Q: The target is peptidase S24 from Sphingomonas: MGIFHRFRVPAPVSPADARSRLDDLASRDKDASLASLSRMLRRRDGYLATFVRDGAPERLERKDRDLLAAYFRVDPFEFGEARDADAAA

The starting binder is a nanobody: EVQLQASGGGLVQAGGSLRLSCAASRSIDGPLNTGWYRQAPGKQRELVASIMINGVTKYPDSVKGRFAISRDNAENTVYLQMNSLKPEDTAVYYCNTITASGLEFWGQGTQVTVSS

The predicted pose of the binder on its target:
């Protein structure tokens, strides 16, 4: 199946680009909001809004990043380097 | 190694229905998003249904209301129910599953042909 593969982003984007990317994807999605996505992560409703608007946390935990990437069907690197050095996996 | 297997394709008259199955060769640990794609000759592959681990489903407008994705956790199988089929739905249908760190597993395709 030579034509069915996912291009990987070569390196994680900056924290600022990750915040902008998440904000853009969420704003375009008819079925989601930052609050509903926070609930998908099993976090308080304001969690992703604080990430997007305030940069806190600066980097998402790997599990949160991976769930968001799976939801939007994008490379996890579009949401930046994960917190806690998960690249060792 | 996990292998996905898509099955259930065939020839059907317009207005008819088909049910596709996507089964894993063994249990996938932590499937986050399973999706169905289709590709007709000369066209780009397009997503036609997806289901998240939390049960949220998504469909493009071209199939919304006609296609339904569902998951049977007991059988490690994801289904695509396709109703009110049109000749434009003719394509090879593929399934995939996304897990941690964006790892993807793809299945072999199954042909769906809708005659007018």
């Amino acid at each position: 199946m030579g034509i069915f593969h996912r291009f990987r982003v070569p390196a994680p984007v900056s924290p600022a680009d990750a915040r902008s990317r998440l904000d853009d994807l969420a704003s375009r999605d008819k079925d989601a909001s930052l609050a509903s996505l926070s609930r998908m992560l099993r976090r308080r409703d304001g969690y992703l809004a604080t990430f997007v608007r305030d940069g806190a946390p600066e980097r998402l935990e790997r599990k949160d990043r991976d769930l968001l990437a799976a939801y939007f069907r994008v490379d996890p690197f579009e949401f930046g380097e994960a917190r806690d050095a998960d690249a060792a996996a | 190694e996990v292998q996905l297997q898509a099955s259930g394709g065939g020839l059907v008259q317009a207005g008819g229905s088909l049910r596709l199955s996507c089964a894993a060769s063994r249990s996938i640990d932590g499937p986050l998003n399973t999706g169905w794609y289709r590709q007709a000759p000369g066209k780009q592959r397009e997503l036609v249904a997806s289901i998240m681990i939390n049960g949220v489903t998504k469909y493009p407008d071209s199939v919304k209301g006609r296609f339904a994705i569902s998951r049977d956790n007991a059988e490690n199988t994801v289904y695509l129910q396709m109703n009110s089929l049109k000749p434009e739905d003719t394509a090879v249908y593929y399934c995939n599953t996304i897990t941690a760190s964006g790892l993807e597993f793809w299945g072999q395709g199954t042909q769906v042909t809708v005659s007018s």

How does it sit?

A: All structures and binding outcomes here are computed predictions, not measurements. Numbering is sequential along each chain, with no antibody scheme.

The binder surrounds target Arg73 with Asn33, Tyr37, Leu47, Asn96 and Ile98. Its Leu32 and Met52 lie against a target helix carrying Asp66, Leu67, Ala70 and Tyr71, while its Glu104 and Trp106 reach the target's N-terminal segment.

Q: What about M52D, N54G and S101D? In CDR2, Met52 rests on target Ala70 and Tyr71, and Asn54 grazes target Met40. In CDR3, Ser101's backbone hydrogen-bonds to target Asp66.

A: By the model, this mutant is much less likely to bind. It has no reliable pose, perhaps because one carboxylate replaces hydrophobic packing and another approaches an acid.

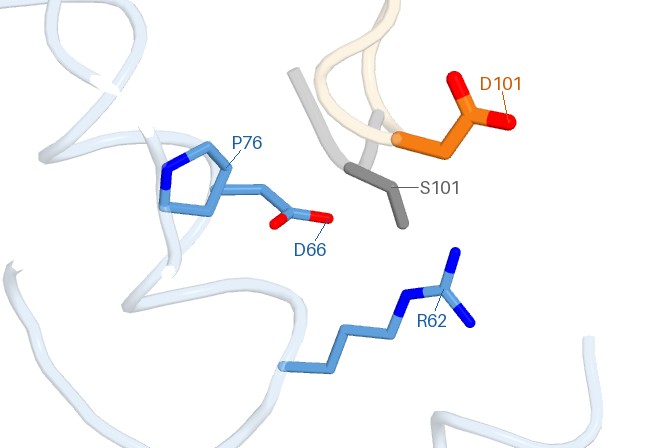
S101D overlaid on the earlier pose, old side chain gray and new orange, with target Arg62, Asp66 and Pro76 in blue. These views use one predicted model apiece and draw its polar contacts as dashes; the discussion ignores those that don't recur across predictions.

Q: And N33I? Asn33, in CDR1, hydrogen-bonds to target Arg73 and the backbone of target Ala70.

A: Predicted binding becomes far less likely, with no dependable placement. Branched isoleucine may fit poorly here.

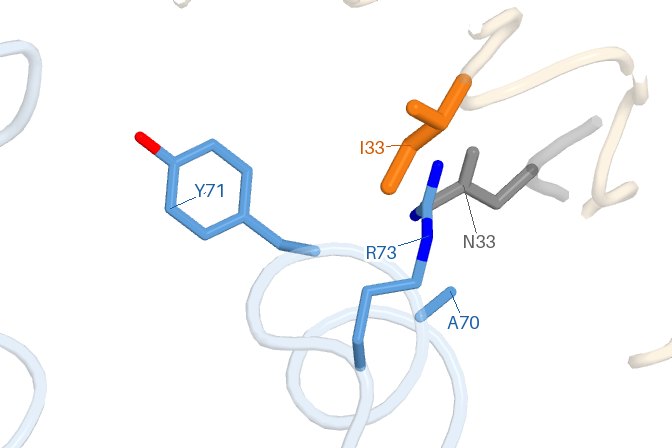
N33I beside target Ala70, Tyr71 and Arg73.

Q: E104Y replaces the CDR3 glutamate that forms a salt bridge with target Arg6. What follows?

A: The model finds binding much less likely and cannot place the mutant confidently. Losing the charge pair is a plausible cause.

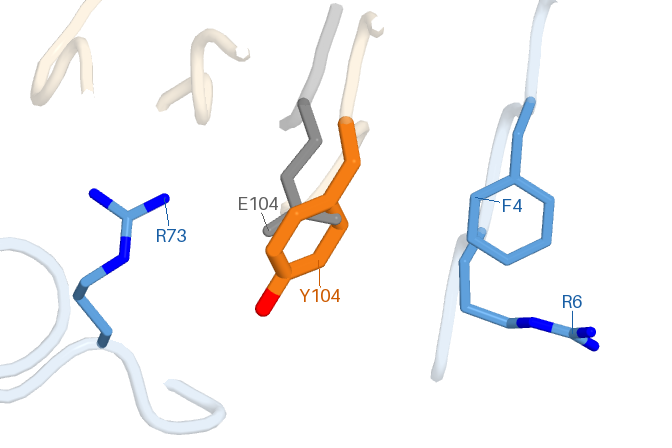
E104Y with target Phe4, Arg6 and Arg73.

Q: What of N96E, I98A and G102N in CDR3? Asn96 hydrogen-bonds to target Arg73, Ile98 contacts target Ala70 and Arg73, and Gly102 brushes target Arg6 and Pro76.

A: Binding is predicted to be far less likely. No clear pose emerges, possibly because the arginine's surroundings are disrupted.

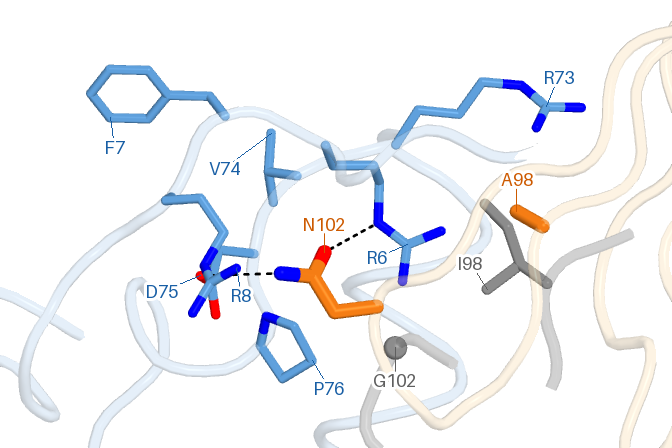
G102N and I98A with target Arg6, Arg73 and Pro76.

Q: And L32A, N33G and G102S? Leu32, in CDR1, covers target Asp66, Leu67 and Ala70; Asn33 holds target Ala70 and Arg73; Gly102 skims target Arg6 and Pro76.

A: This mutant is much less likely to bind in the model, and its position is uncertain. Trimming CDR1 may cost both packing and rigidity.

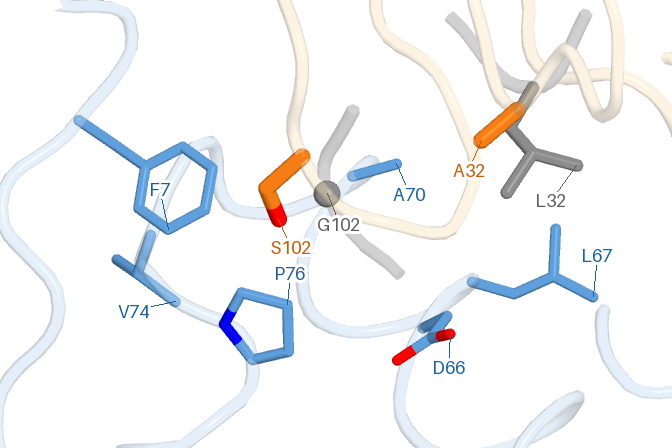
L32A and G102S with target Asp66, Leu67, Ala70 and Pro76.

Q: What does L32F alone do at that contact with the target helix?

A: It makes predicted binding far less likely, leaving no trustworthy pose. The ring may be too bulky.

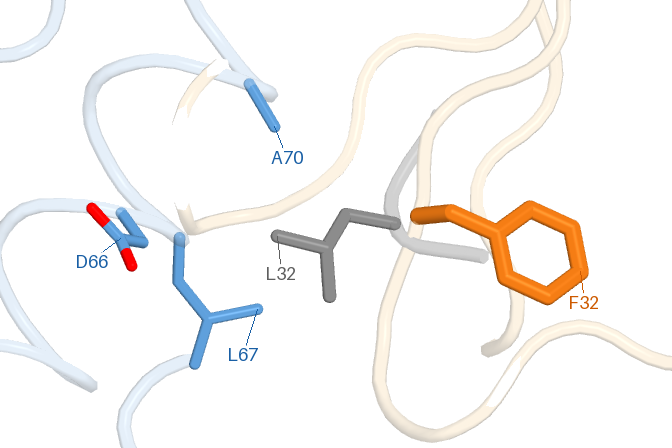
L32F overlaid on the earlier pose, with target Asp66, Leu67 and Ala70.

Q: How about K58N, N96Q and E104W? Lys58, in CDR2, pairs with target Asp29 and leans on target Tyr71. Asn96 and Glu104 engage target Arg73 and Arg6, respectively.

A: The model rates binding much less likely and offers no firm placement. Removing salt bridges could contribute.

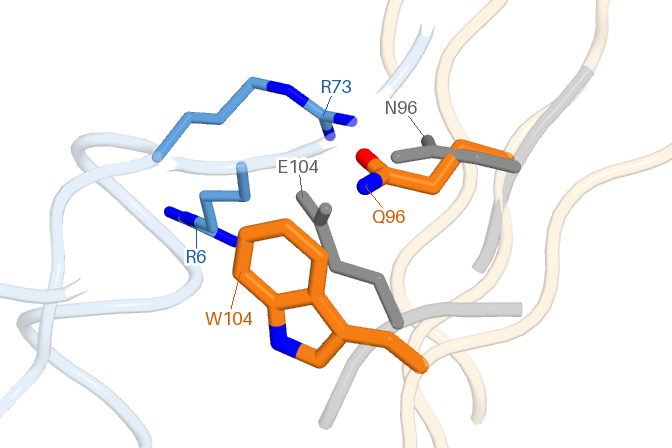
E104W and N96Q overlaid on the earlier pose, with target Arg6 and Arg73.

Q: And N33A, replacing the asparagine bonded to target Ala70 and Arg73?

A: This mutant is more likely to bind, by the model, and replaces the start as the incumbent. Ala33 still touches target Ala70, binder Ser50 gains a hydrogen bond to target Arg73, and binder Met52 and Asn54 reach target Leu67. Binder Leu32, Ile98 and Ser101 lose their respective contacts with target Leu67, Ala70 and Asp66. Unlike isoleucine, a small methyl group may let CDR2 settle closer.

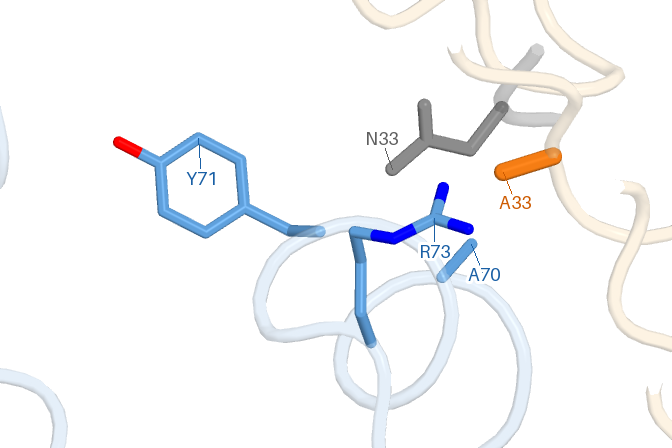
N33A beside target Ala70, Tyr71 and Arg73.

Q: On that incumbent, what does F105V do? Phe105, in CDR3, only grazes target Ile3.

A: Predicted binding is about as likely as before, so the incumbent stays. Val105 has no lasting contact, and binder Trp106 loses its backbone hydrogen bond to target Ile3, suggesting that bond matters little.

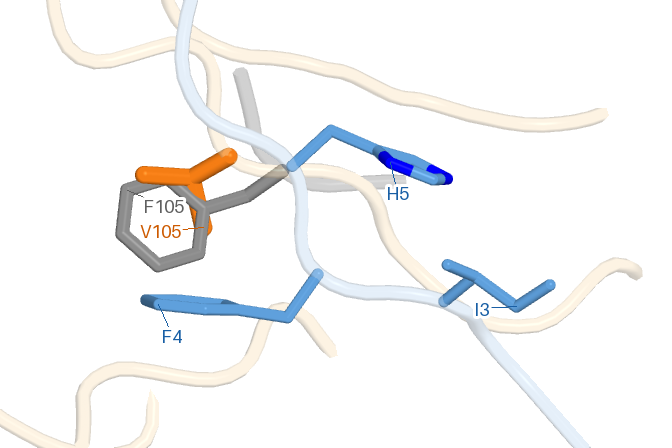
F105V with target Ile3, Phe4 and His5.

Q: And K58F, S101D and L103W? Lys58 meets target Asp29 and Tyr71, Ser101 now lacks a steady partner, and CDR3's Leu103 rests on target Phe4.

A: Binding is far less likely, by the model. The pose changes, putting Phe58 on target Asp66, Leu67 and Ala70, while Asp101 and Trp103 make no stable contact. The lysine's salt bridge may help orient the binder.

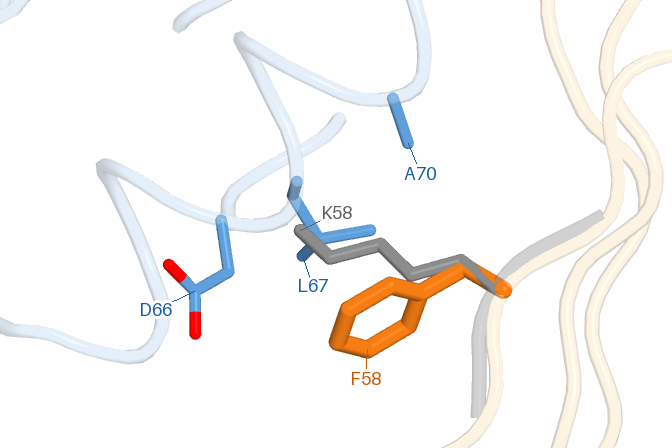
K58F with target Asp66, Leu67 and Ala70, the old binder overlaid on the new pose.

Q: What about A100T, L103I and E104H in CDR3? Ala100 skims target Arg62, Asp66 and Pro76, Leu103 contacts target Phe4, and Glu104 now brushes target Phe4, His5 and Arg6.

A: The model makes this mutant less likely to bind. Thr100 keeps the light contacts, but Ile103 and His104 disengage, and binder Trp106 loses target Ile3 and His5. Releasing that segment without compensating gains may explain it.

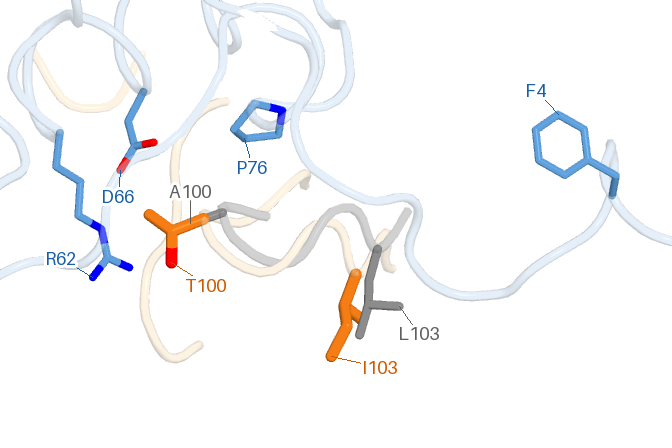
A100T and L103I with target Phe4, Arg62, Asp66 and Pro76.

Q: And T34D, S101G and L103I? Thr34, in CDR1, grazes target Arg73, Ser101 has no steady partner, and Leu103 touches target Phe4.

A: Binding is predicted to be more likely, and this becomes the incumbent. In a shifted pose, the backbones of Asp34 and Gly101 hydrogen-bond to target Arg73 and Asp66, respectively; Ile103 makes no lasting contact. Binder Leu32 and Ile98 regain target Leu67 and Ala70. Binder Ala33 and Asn54 lose packing, and binder Lys64 loses a salt bridge to target Asp31. Glycine's flexibility and an acid near the arginine may help, but neither is isolated.

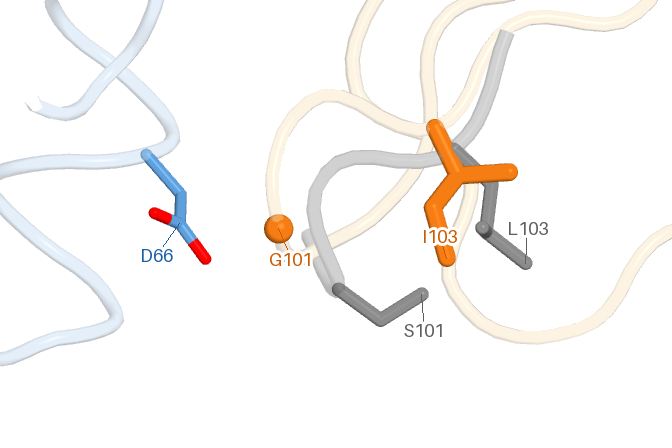
S101G and L103I with target Asp66, the old binder overlaid on the new pose.

Q: What of A33N, D34T and G101S? Ala33 now skims target Ala70 and Arg73, while Asp34 and Gly101 make those backbone bonds.

A: These reversions leave binding much less likely in the model. The pose shifts: Asn33 recovers its hydrogen bonds, Ser101 keeps the backbone bond, and binder Trp106 meets target Phe4. However, binder Thr34 and Ser50 no longer bond to target Arg73, suggesting that how the arginine is held matters.

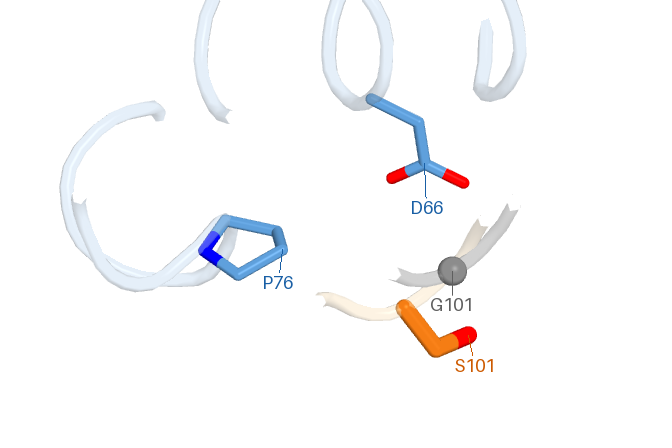
G101S with target Asp66 and Pro76.

Q: And A33T, G35E and G101E? In CDR1, Ala33 and Gly35 both brush target Arg73, while Gly101 bonds to target Asp66.

A: Modelled binding is far less likely, with no convincing pose. Larger residues may crowd the arginine, and Glu101 may repel the aspartate.

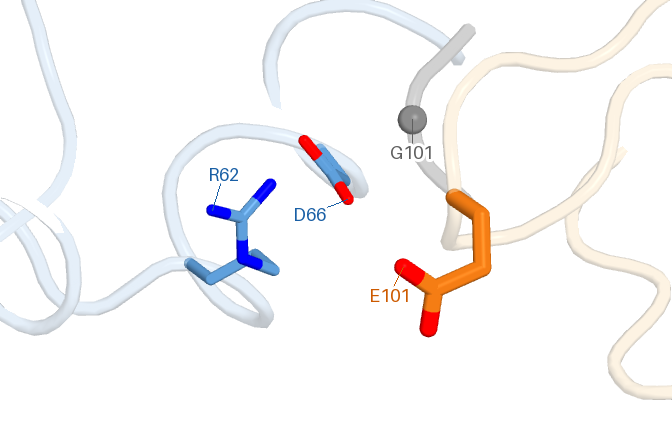
G101E overlaid on the earlier pose, with target Arg62 and Asp66.

Q: How do S50R, K58R and G101A fare? The old residues engage target Arg73, Asp29 and Asp66, respectively.

A: By the model, the mutant is much less likely to bind, and its placement is unresolved. Binder Arg50 could crowd and repel target Arg73, though the other substitutions may contribute.

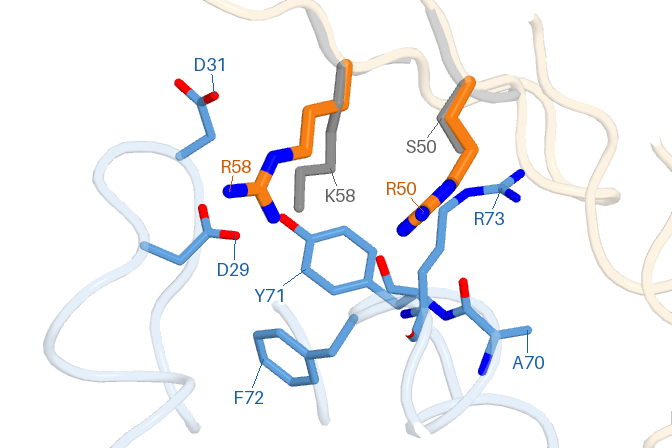
K58R and S50R overlaid on the earlier pose, with target Asp29, Tyr71 and Arg73.

Q: And P31V, I53E and T99I? Ile53, in CDR2, grazes target Leu67; Pro31 in CDR1 and Thr99 in CDR3 have no steady contacts.

A: This mutant is predicted to be more likely to bind and becomes the incumbent. Glu53 lies against target Leu67, presumably through its methylene groups, and binder Lys64 regains its salt bridge to target Asp31. Val31 and Ile99 find no stable partners, so contacts cannot explain any part they play.

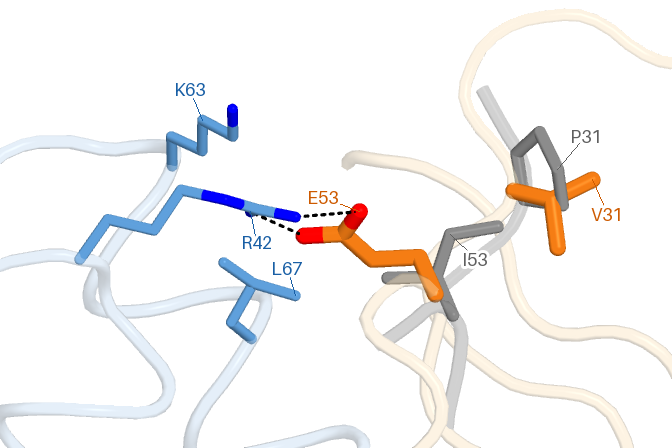
I53E and P31V with target Arg42, Lys63 and Leu67.

Q: What about I98L? Ile98 sits against target Ala70 and Arg73.

A: Binding becomes far less likely, by the model. Leu98 keeps the alanine contact but loses the arginine, so the position of the branch seems to matter.

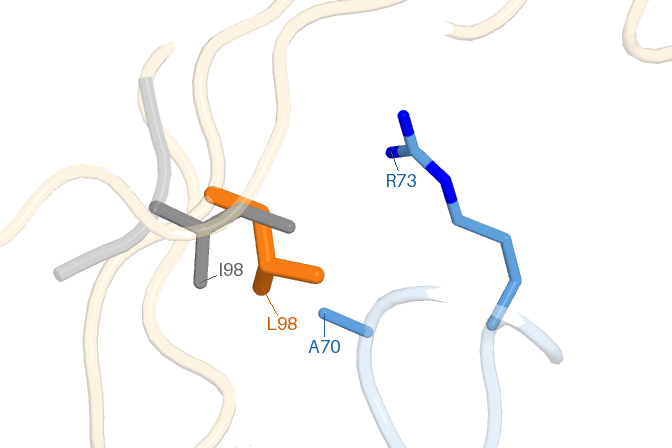
I98L with target Ala70 and Arg73.

Q: Which design is best overall?

A: The incumbent, carrying P31V, N33A, T34D, I53E, T99I, S101G and L103I. The model gives it a confident interface and finds it far more likely to bind than the start.

Its sequence is: EVQLQASGGGLVQAGGSLRLSCAASRSIDGVLADGWYRQAPGKQRELVASIMENGVTKYPDSVKGRFAISRDNAENTVYLQMNSLKPEDTAVYYCNTIIAGGIEFWGQGTQVTVSS

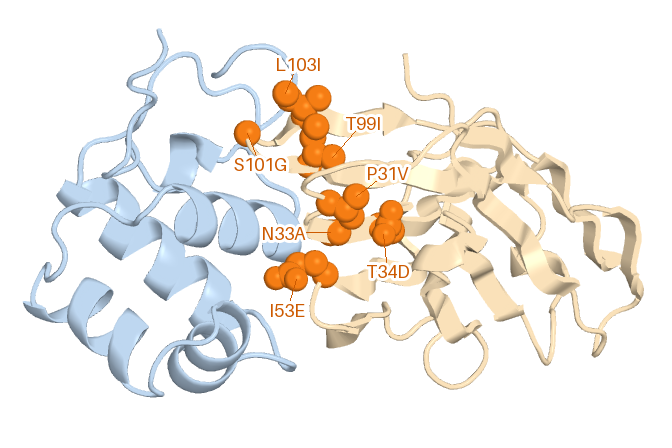
The final complex, target pale blue and binder pale orange, with side chains that differ from the start as orange spheres.

Q: What does this target want from a binder?

A: The predictions favor enclosing target Arg73, with hydrogen bonds from binder Tyr37, Ser50, Asn96 and the Asp34 backbone, and packing from binder Leu47 and Ile98. Against the target helix, they favor hydrophobic Leu32 and Met52, with Glu53 alongside, a small alanine at 33, and Gly101 offering its backbone to target Asp66. Binder Lys58 and Lys64 complement target Asp29 and Asp31.

Single substitutions argue against phenylalanine at 32, isoleucine at 33, leucine at 98 and, in the starting design, tyrosine at 104. Combined substitutions suggest, less certainly, avoiding acids at 52 or 101, bulky charged residues at 35 or 50, and replacement of Lys58.